Redesigning a minibinder against tungsten formylmethanofuran dehydrogenase

The target surface covered by this binder is a stretch of strands bordered by loops and helices, where aromatic and aliphatic side chains lie among histidines and acidic residues. It belongs to tungsten formylmethanofuran dehydrogenase from Sphingobacterium, and the sequence used here may be a single domain of that protein. The minibinder is helical and 83 residues long.

Target sequence: MKKLQYNIDIIAPKELVADQMIGKETYPKWTTPFSPTSDFEGGWNKGNKIKFTSLDEHGKKHGVLAEIVEHIPHQFITMHHYGYLHGDQEITEGPELAGWENSFENYYFEEKEGVTTVRVEVTDDGEHSEHMNEIWPKALEKLKAMCEG

Starting binder: MSEPEEVVLNLPKDVMEEMEDILIFFASLAGKIAKAMLKHSLKDIIKEHFGVELSDEVAEKLYKIVRREGMKKLRRMRRRERQ

A model of the two together, with the target as the first chain:
């Protein structure tokens, strides 16, 4: 299984960058390239469940269910995708989830001389990486602008 | 051939376009997870329009068709953004 990797250098302290990346008010702002209604419900502490949500053009809620595997404040966050939302339904088992046991999304923050490098790792399924390679850099540029501006 | 398979082979253009748009939506959310989410939505769309429940095998065939057409649409959208 391959990982997609994205990174960006942001002229800001890592504490600010990490807080902007996962903040309730700021997360929806930098993630708009994924969806204009991108948001989350839940917490970022180790062991917390968190839902990454958006609304389709008909107003139906969709989302990815994740568990925070590890969170060292302002250093890294690792999470495991374990299911999805289909409206009010949580789908966490069944043959359509085969292979999800190895689905991870990880954020890393490293600061050197006032510049924070954010590194993102996402498990690749081989089918949608072309689109992910288009939108992750756009989202990270929004995070950069938000932190620097 | 069963009614579900025949429905999938003869989709009206507007239903196919709806499916292409929802593929683009899910492709923006998550890679590996997008397929499961998309297949679930495609089954719902077929049930809503035709009253037919797709088996997982037929839904897989539909997914492949929709992915092909949706990715063509997405590539066209990107080309226009670059001008």
């Amino acid at each position: 299984m391959k990982k997609l990797q994205y990174n960006i250098d942001i002229i800001a302290p890592k504490e600010l960058v990490a807080d902007q990346m996962i903040g309730k008010e700021t997360y929806p702002k930098w993630t708009t390239p994924f969806s204009p209604t991108s948001d989350f419900e839940g917490g970022w502490n180790k062991g917390n469940k968190i839902k990454f949500t958006s609304l389709d053009e008909h107003g139906k809620k969709h989302g990815v269910l994740a568990e925070i595997v590890e969170h060292i404040p302002h250093q890294f966050i690792t999470m495991h995708h374990y299911g999805y939302l289909h409206g009010d339904q949580e789908i966490t088992e069944g043959p359509e989830l085969a292979g999800w046991e190895n689905s991870f999304e990880n954020y890393y923050f490293e600061e050197k001389e006032g510049v924070t490098t954010v590194r993102v790792e996402v498990t690749d399924d081989g089918e949608h990486s072309e689109h992910m390679n288009e939108i992750w850099p756009k989202a990270l540029e929004k995070l950069k602008a938000m932190c620097e501006g | 051939m069963s009614e579900p398979e025949e429905v999938v082979l003869n989709l009206p253009k507007d239903v196919m376009e709806e499916m292409e748009d929802i593929l683009i939506f899910f492709a923006s959310l998550a890679g590996k997870i997008a397929k499961a989410m998309l297949k679930h939505s495609l089954k719902d769309i077929i049930k809503e329009h035709f009253g037919v429940e797709l088996s997982d095998e037929v839904a897989e065939k539909l997914y492949k068709i929709v992915r092909r057409e949706g990715m063509k649409k997405l590539r066209r959208m990107r080309r226009r953004e670059r001008q």

All structures and binding outcomes here come from computer prediction, and none has been measured. Each candidate makes one or more swaps in the baseline, the best binder so far, which at first is the starting sequence.

Problem: What does A30M/S41Q do, with methionine in the binder's loop between helices 2 and 3 and glutamine in helix 3?

Solution: The candidate is expected to bind about as well as the baseline, which stays. Ala30 only grazes target Met132, whereas methionine rests against target His81 and Val122. Gln41 turns a faint contact with target His86 into a hydrogen bond, but binder Asp44 loses its salt bridge to target Lys60. The gains and the loss may cancel.

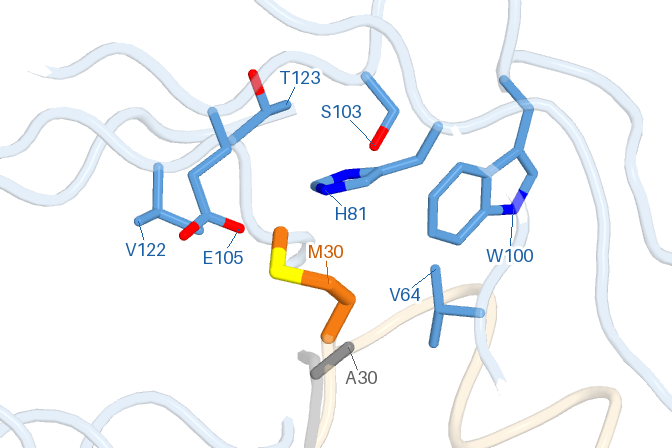
A30M near target Val64, His81, Trp100 and Val122, with the old side chain gray, the new one orange and target residues blue. The close-ups each come from a single predicted structure, whose polar contacts are dashed; the text counts only contacts that most of the models share.

Problem: How does the binder fare with A36H/S41Y, which puts two rings on helix 3?

Solution: Predicted binding is essentially unchanged, and neither swap is kept. Tyr41 lies against target His62, Tyr84 and His86, a patch that serine hardly reaches, while position 36 keeps target Glu96 but leaves Tyr84. The binder also shifts, and its Phe25 parts from target Leu55 and Asp56, so contacts seem merely to be traded.

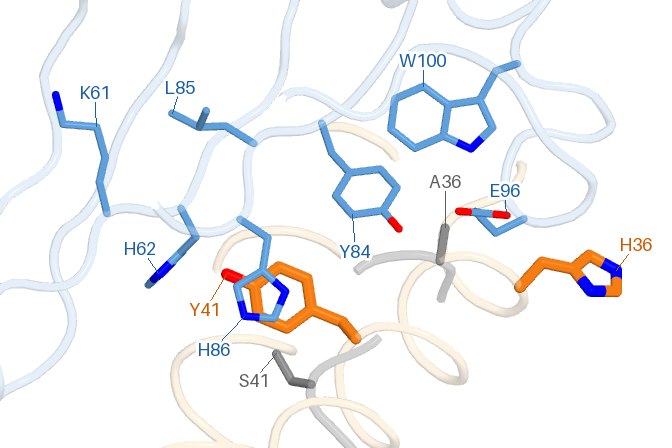
A36H/S41Y beside target His62, Tyr84, His86 and Glu96.

Problem: What follows from K32P, near the start of helix 3?

Solution: A stronger binder is expected, and this candidate becomes the baseline. Lysine lies along target Gly99, Trp100 and Asp125, while proline meets target Met1 and Trp100. Farther off, binder Arg82 gains a salt bridge to target Glu134. Proline restricts the backbone and often suits the first turn of a helix, so it may help hold this segment in shape.

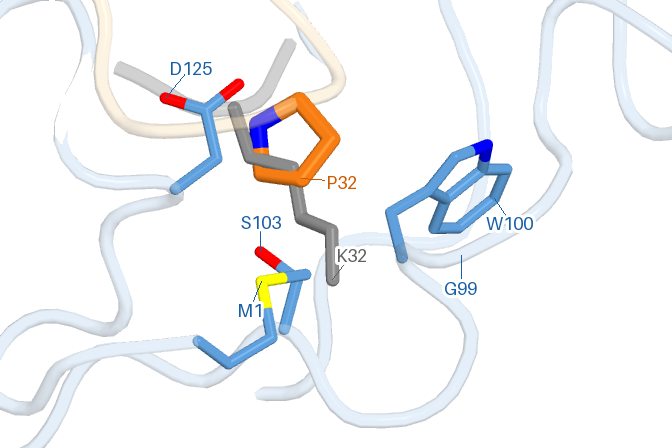
K32P among target Met1, Gly99, Trp100 and Asp125.

Problem: What about A30P, a second proline in the loop just before it?

Solution: This too is expected to be a stronger binder, and the swap is carried forward. Where alanine only brushes target Val122 and Met132, the proline ring settles against both. The backbones of binder Gly31 and Pro32 gain hydrogen bonds to target Asp124 and Trp100, respectively. A stiffer loop with a closer nonpolar fit plausibly outweighs the polar contacts lost, such as the salt bridge from binder Lys35 to target Glu127.

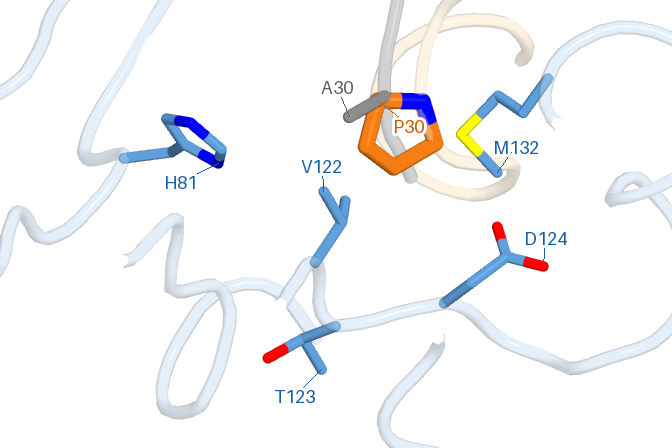
A30P with target His81, Val122, Asp124 and Met132.

Problem: Does shortening a helix 4 side chain with R67S matter?

Solution: Little difference in binding is predicted, so the baseline stands. Arginine hydrogen bonds to target His128 and the backbone of Glu127, whereas serine scarcely reaches His128. Those bonds apparently contribute little.

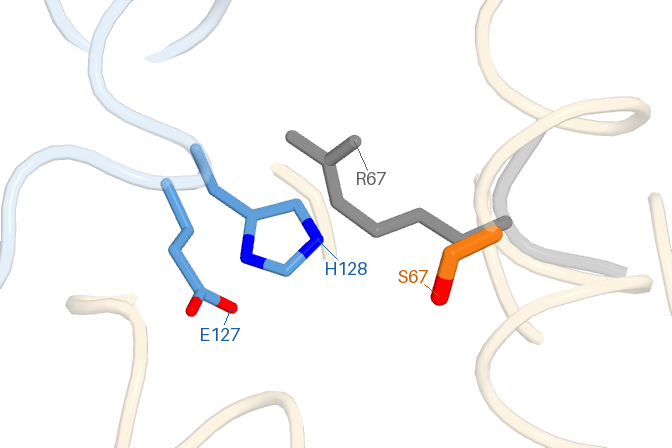
R67S next to target Glu127 and His128.

Problem: What happens when D21N removes a negative charge from helix 2?

Solution: The candidate is expected to be neither stronger nor weaker as a binder, and Asp21 stays. Aspartate sits near the like charge of target Glu57, which asparagine only skims. The repulsion may be mild, perhaps because water screens it.

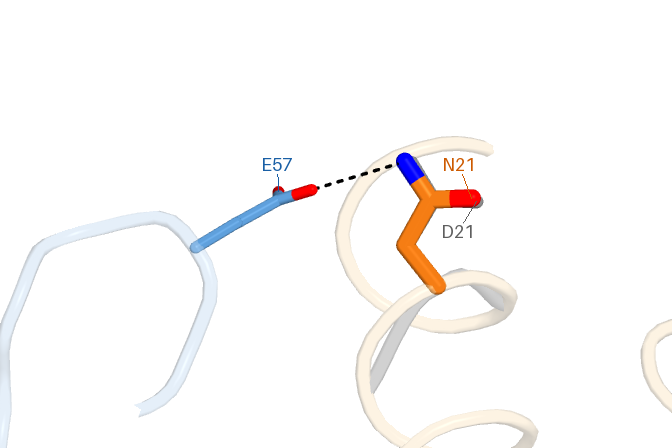
D21N opposite target Glu57.

Problem: How does the binder respond to I33K in helix 3?

Solution: It is expected to be a weaker binder, and the swap is dropped. Isoleucine nestles among target Val64, His81 and Trp100. Lysine keeps Trp100 but leaves the others, reaching target Met1 and hydrogen bonding to the backbone of Ala98. That bond probably cannot repay the loss of a snug, largely nonpolar fit.

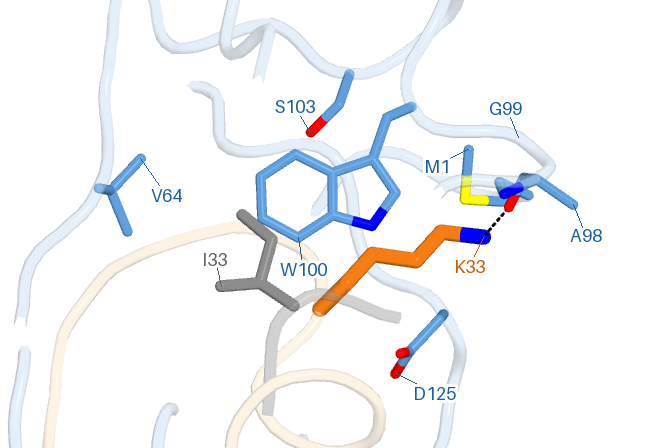
I33K amid target Met1, Val64, Ala98 and Trp100.

Problem: One turn along helix 3, what is the effect of A36N?

Solution: Weaker binding is predicted, so alanine remains. Its methyl group touches target Tyr84, Glu96 and Trp100. Asparagine hydrogen bonds to the Glu96 backbone but gives up both rings, and binder Pro32 loses its backbone bond to target Trp100. The amide seems a poor fit here. His36 also leaves Tyr84, with no net penalty, but it comes with Tyr41 on a different baseline.

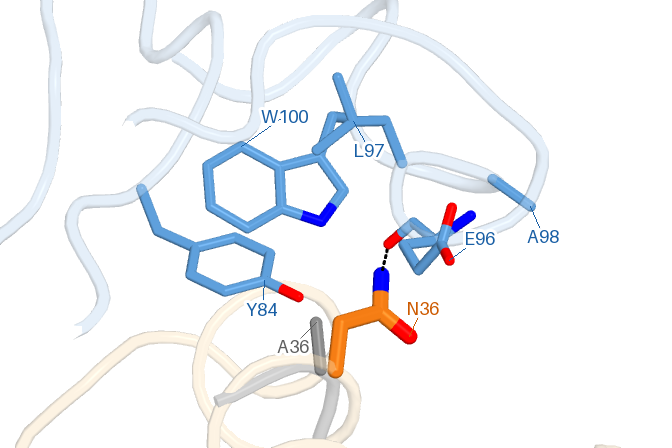
A36N by target Tyr84, Glu96 and Trp100.

Problem: What comes of M19A/I22M, both in helix 2?

Solution: The pair is expected to make a stronger binder and joins the baseline. Position 19 has no lasting target contact before or after. Met22 leans on target Asp56, which isoleucine hardly touches in the preceding baseline. Methionine's longer, flexible chain may explain the gain, but neither swap is tested alone, so neither can take the credit.

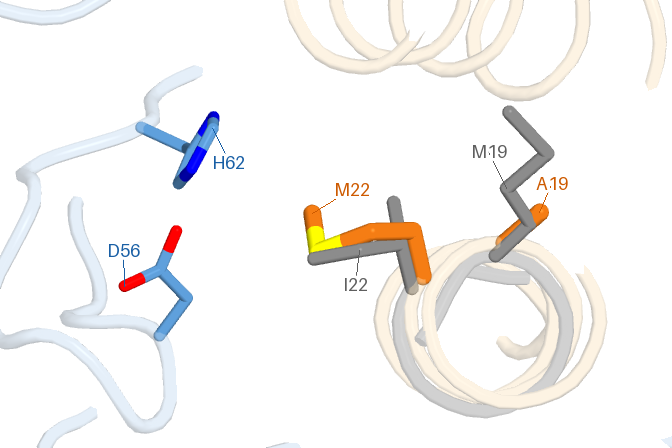
M19A/I22M with target Asp56 and His62.

Problem: What if P32K now returns lysine to the start of helix 3?

Solution: Expected binding holds about level, and Pro32 stays. Lysine touches target Gly99, replacing proline's contacts with target Met1 and Asp125 and its backbone bond to Trp100. The contacts do not explain why proline helps earlier yet is dispensable now. Possibly Pro30 already steadies the segment.

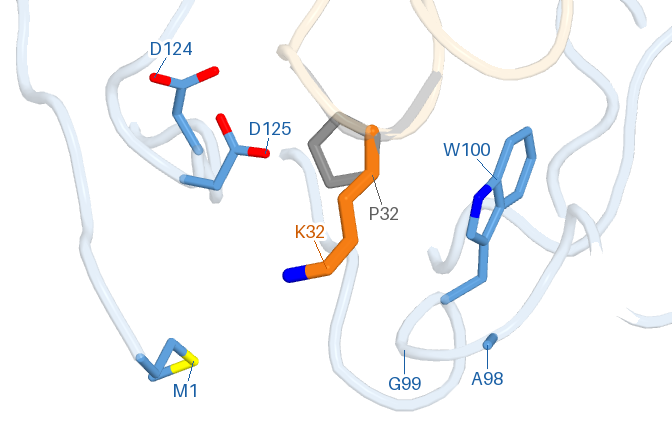
P32K near target Met1, Gly99, Trp100 and Asp125.

Problem: How does S28N in the binder's loop turn out?

Solution: A comparable binder is expected, leaving the baseline as it is. Serine sits against target Phe34 and Ile135. Asparagine keeps Phe34 and hydrogen bonds to its backbone but loses Ile135, which looks like an even exchange.

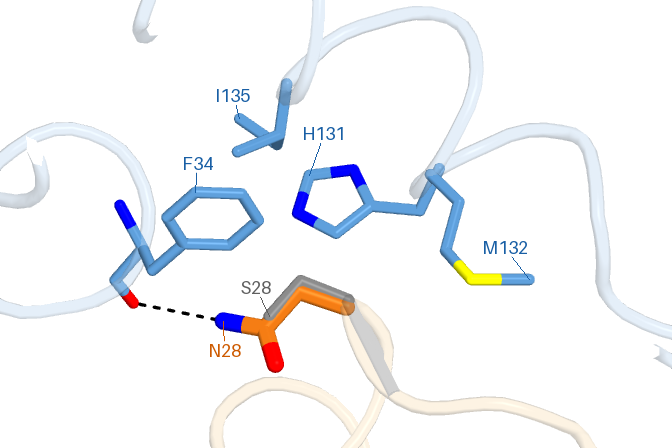
S28N beside target Phe34, His131 and Ile135.

Problem: With helix 2 altered, what does I33K in helix 3 do on the present baseline?

Solution: Again the candidate is expected to be a weaker binder, and it is set aside. Lysine abandons target Val64 and His81 for Met1, Asp125 and the Ala98 backbone. As before, binder Ala27 loses target His131, and binder Ser28 loses target Phe34 and Ile135, suggesting that Ile33 also helps position the neighboring loop.

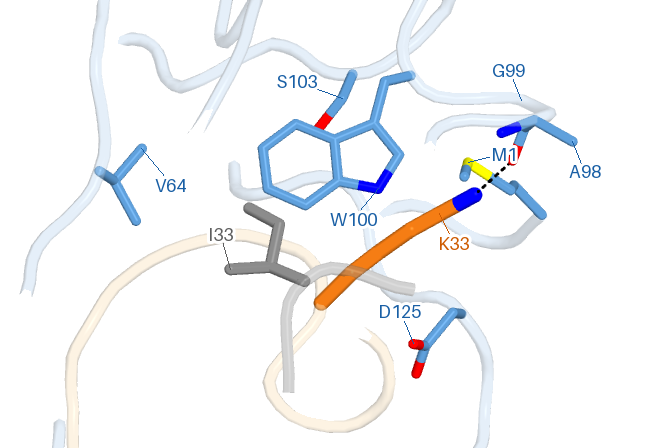
I33K with target Val64, Ala98, Trp100 and Asp125.

Problem: Does R67K, exchanging one positive side chain for another in helix 4, make a difference?

Solution: Modelled binding is much the same, and arginine is retained. Lysine still lies against target His128 but lacks arginine's hydrogen bond to it. Together with R67S, this points to a tolerant position.

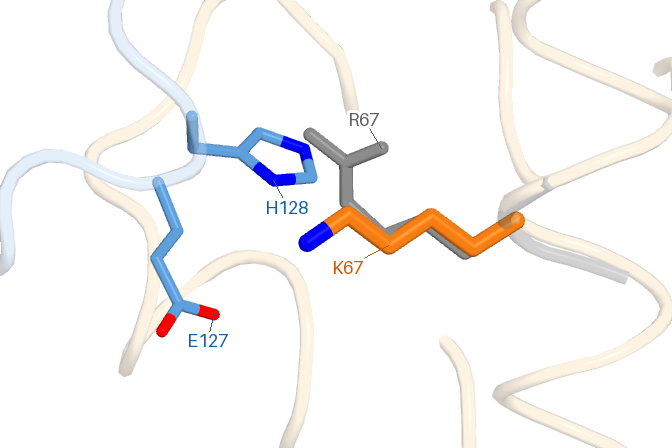
R67K alongside target Glu127 and His128.

Problem: Farther along helix 4, what does R78A bring?

Solution: No real change in binding is expected, and the swap is not adopted. Arginine forms a salt bridge with target Glu130 and rests on Glu134, while alanine only grazes the latter. Binder Arg75 also pairs with target Glu130 in the baseline, which may make Arg78 redundant.

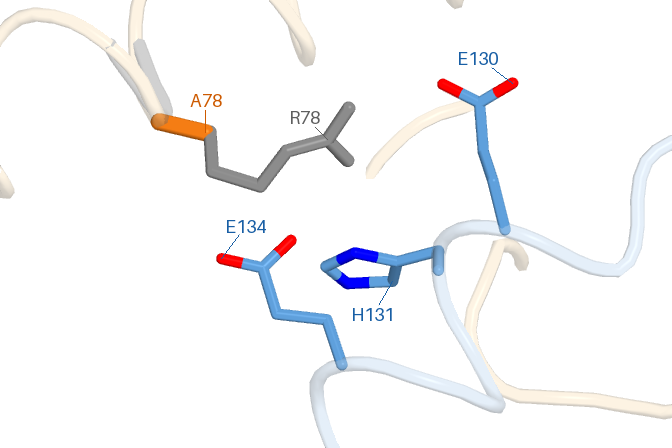
R78A facing target Glu130, His131 and Glu134.

Problem: What is the result of L29T/D44H, in the loop and helix 3 respectively?

Solution: This candidate is expected to be a far weaker binder and is discarded. Leu29 presses against target Val64, which the shorter, more polar threonine hardly reaches. His44 forfeits aspartate's salt bridge to target Lys60 and hydrogen bond to target His86. Binder Pro30 also loses target Met132. Either swap could be responsible, though the Lys60 bridge disappears in earlier candidates without a net penalty, so its loss alone is an unlikely cause.

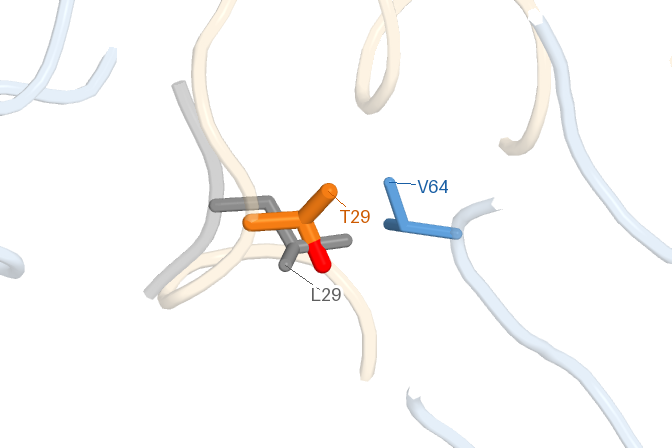
L29T next to target Val64.

Problem: How does Y63H, a smaller ring in helix 4, compare?

Solution: It is predicted to bind on a par with the baseline, which is kept. Tyrosine hydrogen bonds to target His128, whereas histidine makes no steady contact with the target. As at position 67, a bond to His128 appears expendable.

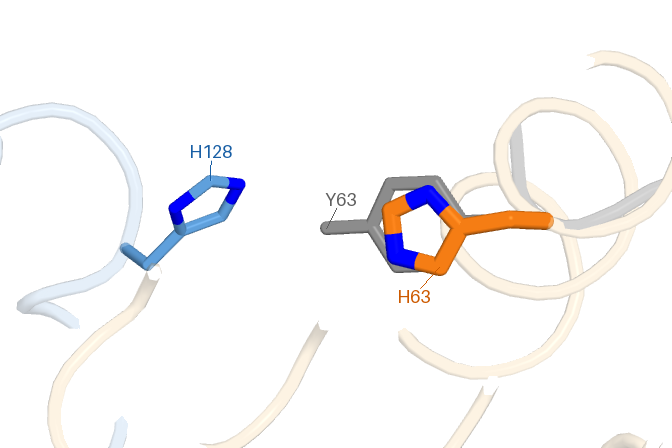
Y63H near target His128.

The best design overall carries M19A/I22M/A30P/K32P. It is expected to be a far stronger binder than the starting sequence, and its interface is predicted with confidence.

Final binder: MSEPEEVVLNLPKDVMEEAEDMLIFFASLPGPIAKAMLKHSLKDIIKEHFGVELSDEVAEKLYKIVRREGMKKLRRMRRRERQ

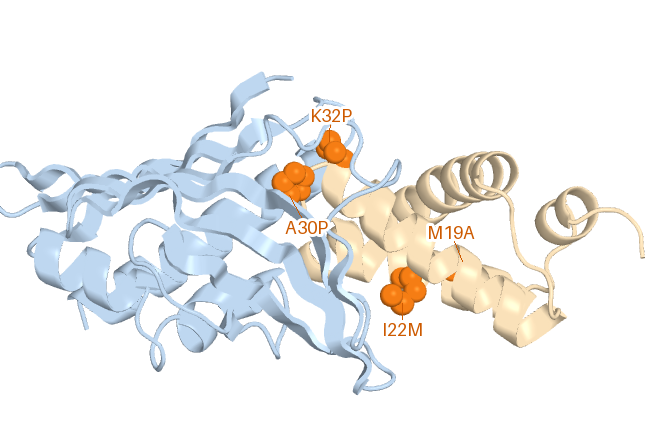
The whole final complex, with the target pale blue, the binder pale orange and the side chains that differ from the start as orange spheres.

The predictions favor a binder whose loop and early helix 3 fit closely against the target's nonpolar and aromatic side chains. That means proline at binder position 30, against target Val122 and Met132, and a hydrophobic residue such as isoleucine at 33, among target Val64, His81 and Trp100. Alanine suits position 36, beside target Tyr84 and Trp100. Proline at 32 is favored at first, although lysine does about as well once the other swaps are present.

On either side of this core, the predictions favor binder Ala19 together with Met22, which reaches target Asp56. They also favor keeping nonpolar Leu29 against target Val64 along with acidic Asp44 near target Lys60 and His86. In both cases the evidence concerns the pair.

The swaps to avoid are lysine at 33, asparagine at 36 and the combination L29T/D44H. Binder positions 21, 28, 63, 67 and 78 each tolerate the swaps tried, so the predictions give little reason to pursue an extra polar contact there, and more reason to preserve the close fit at the center.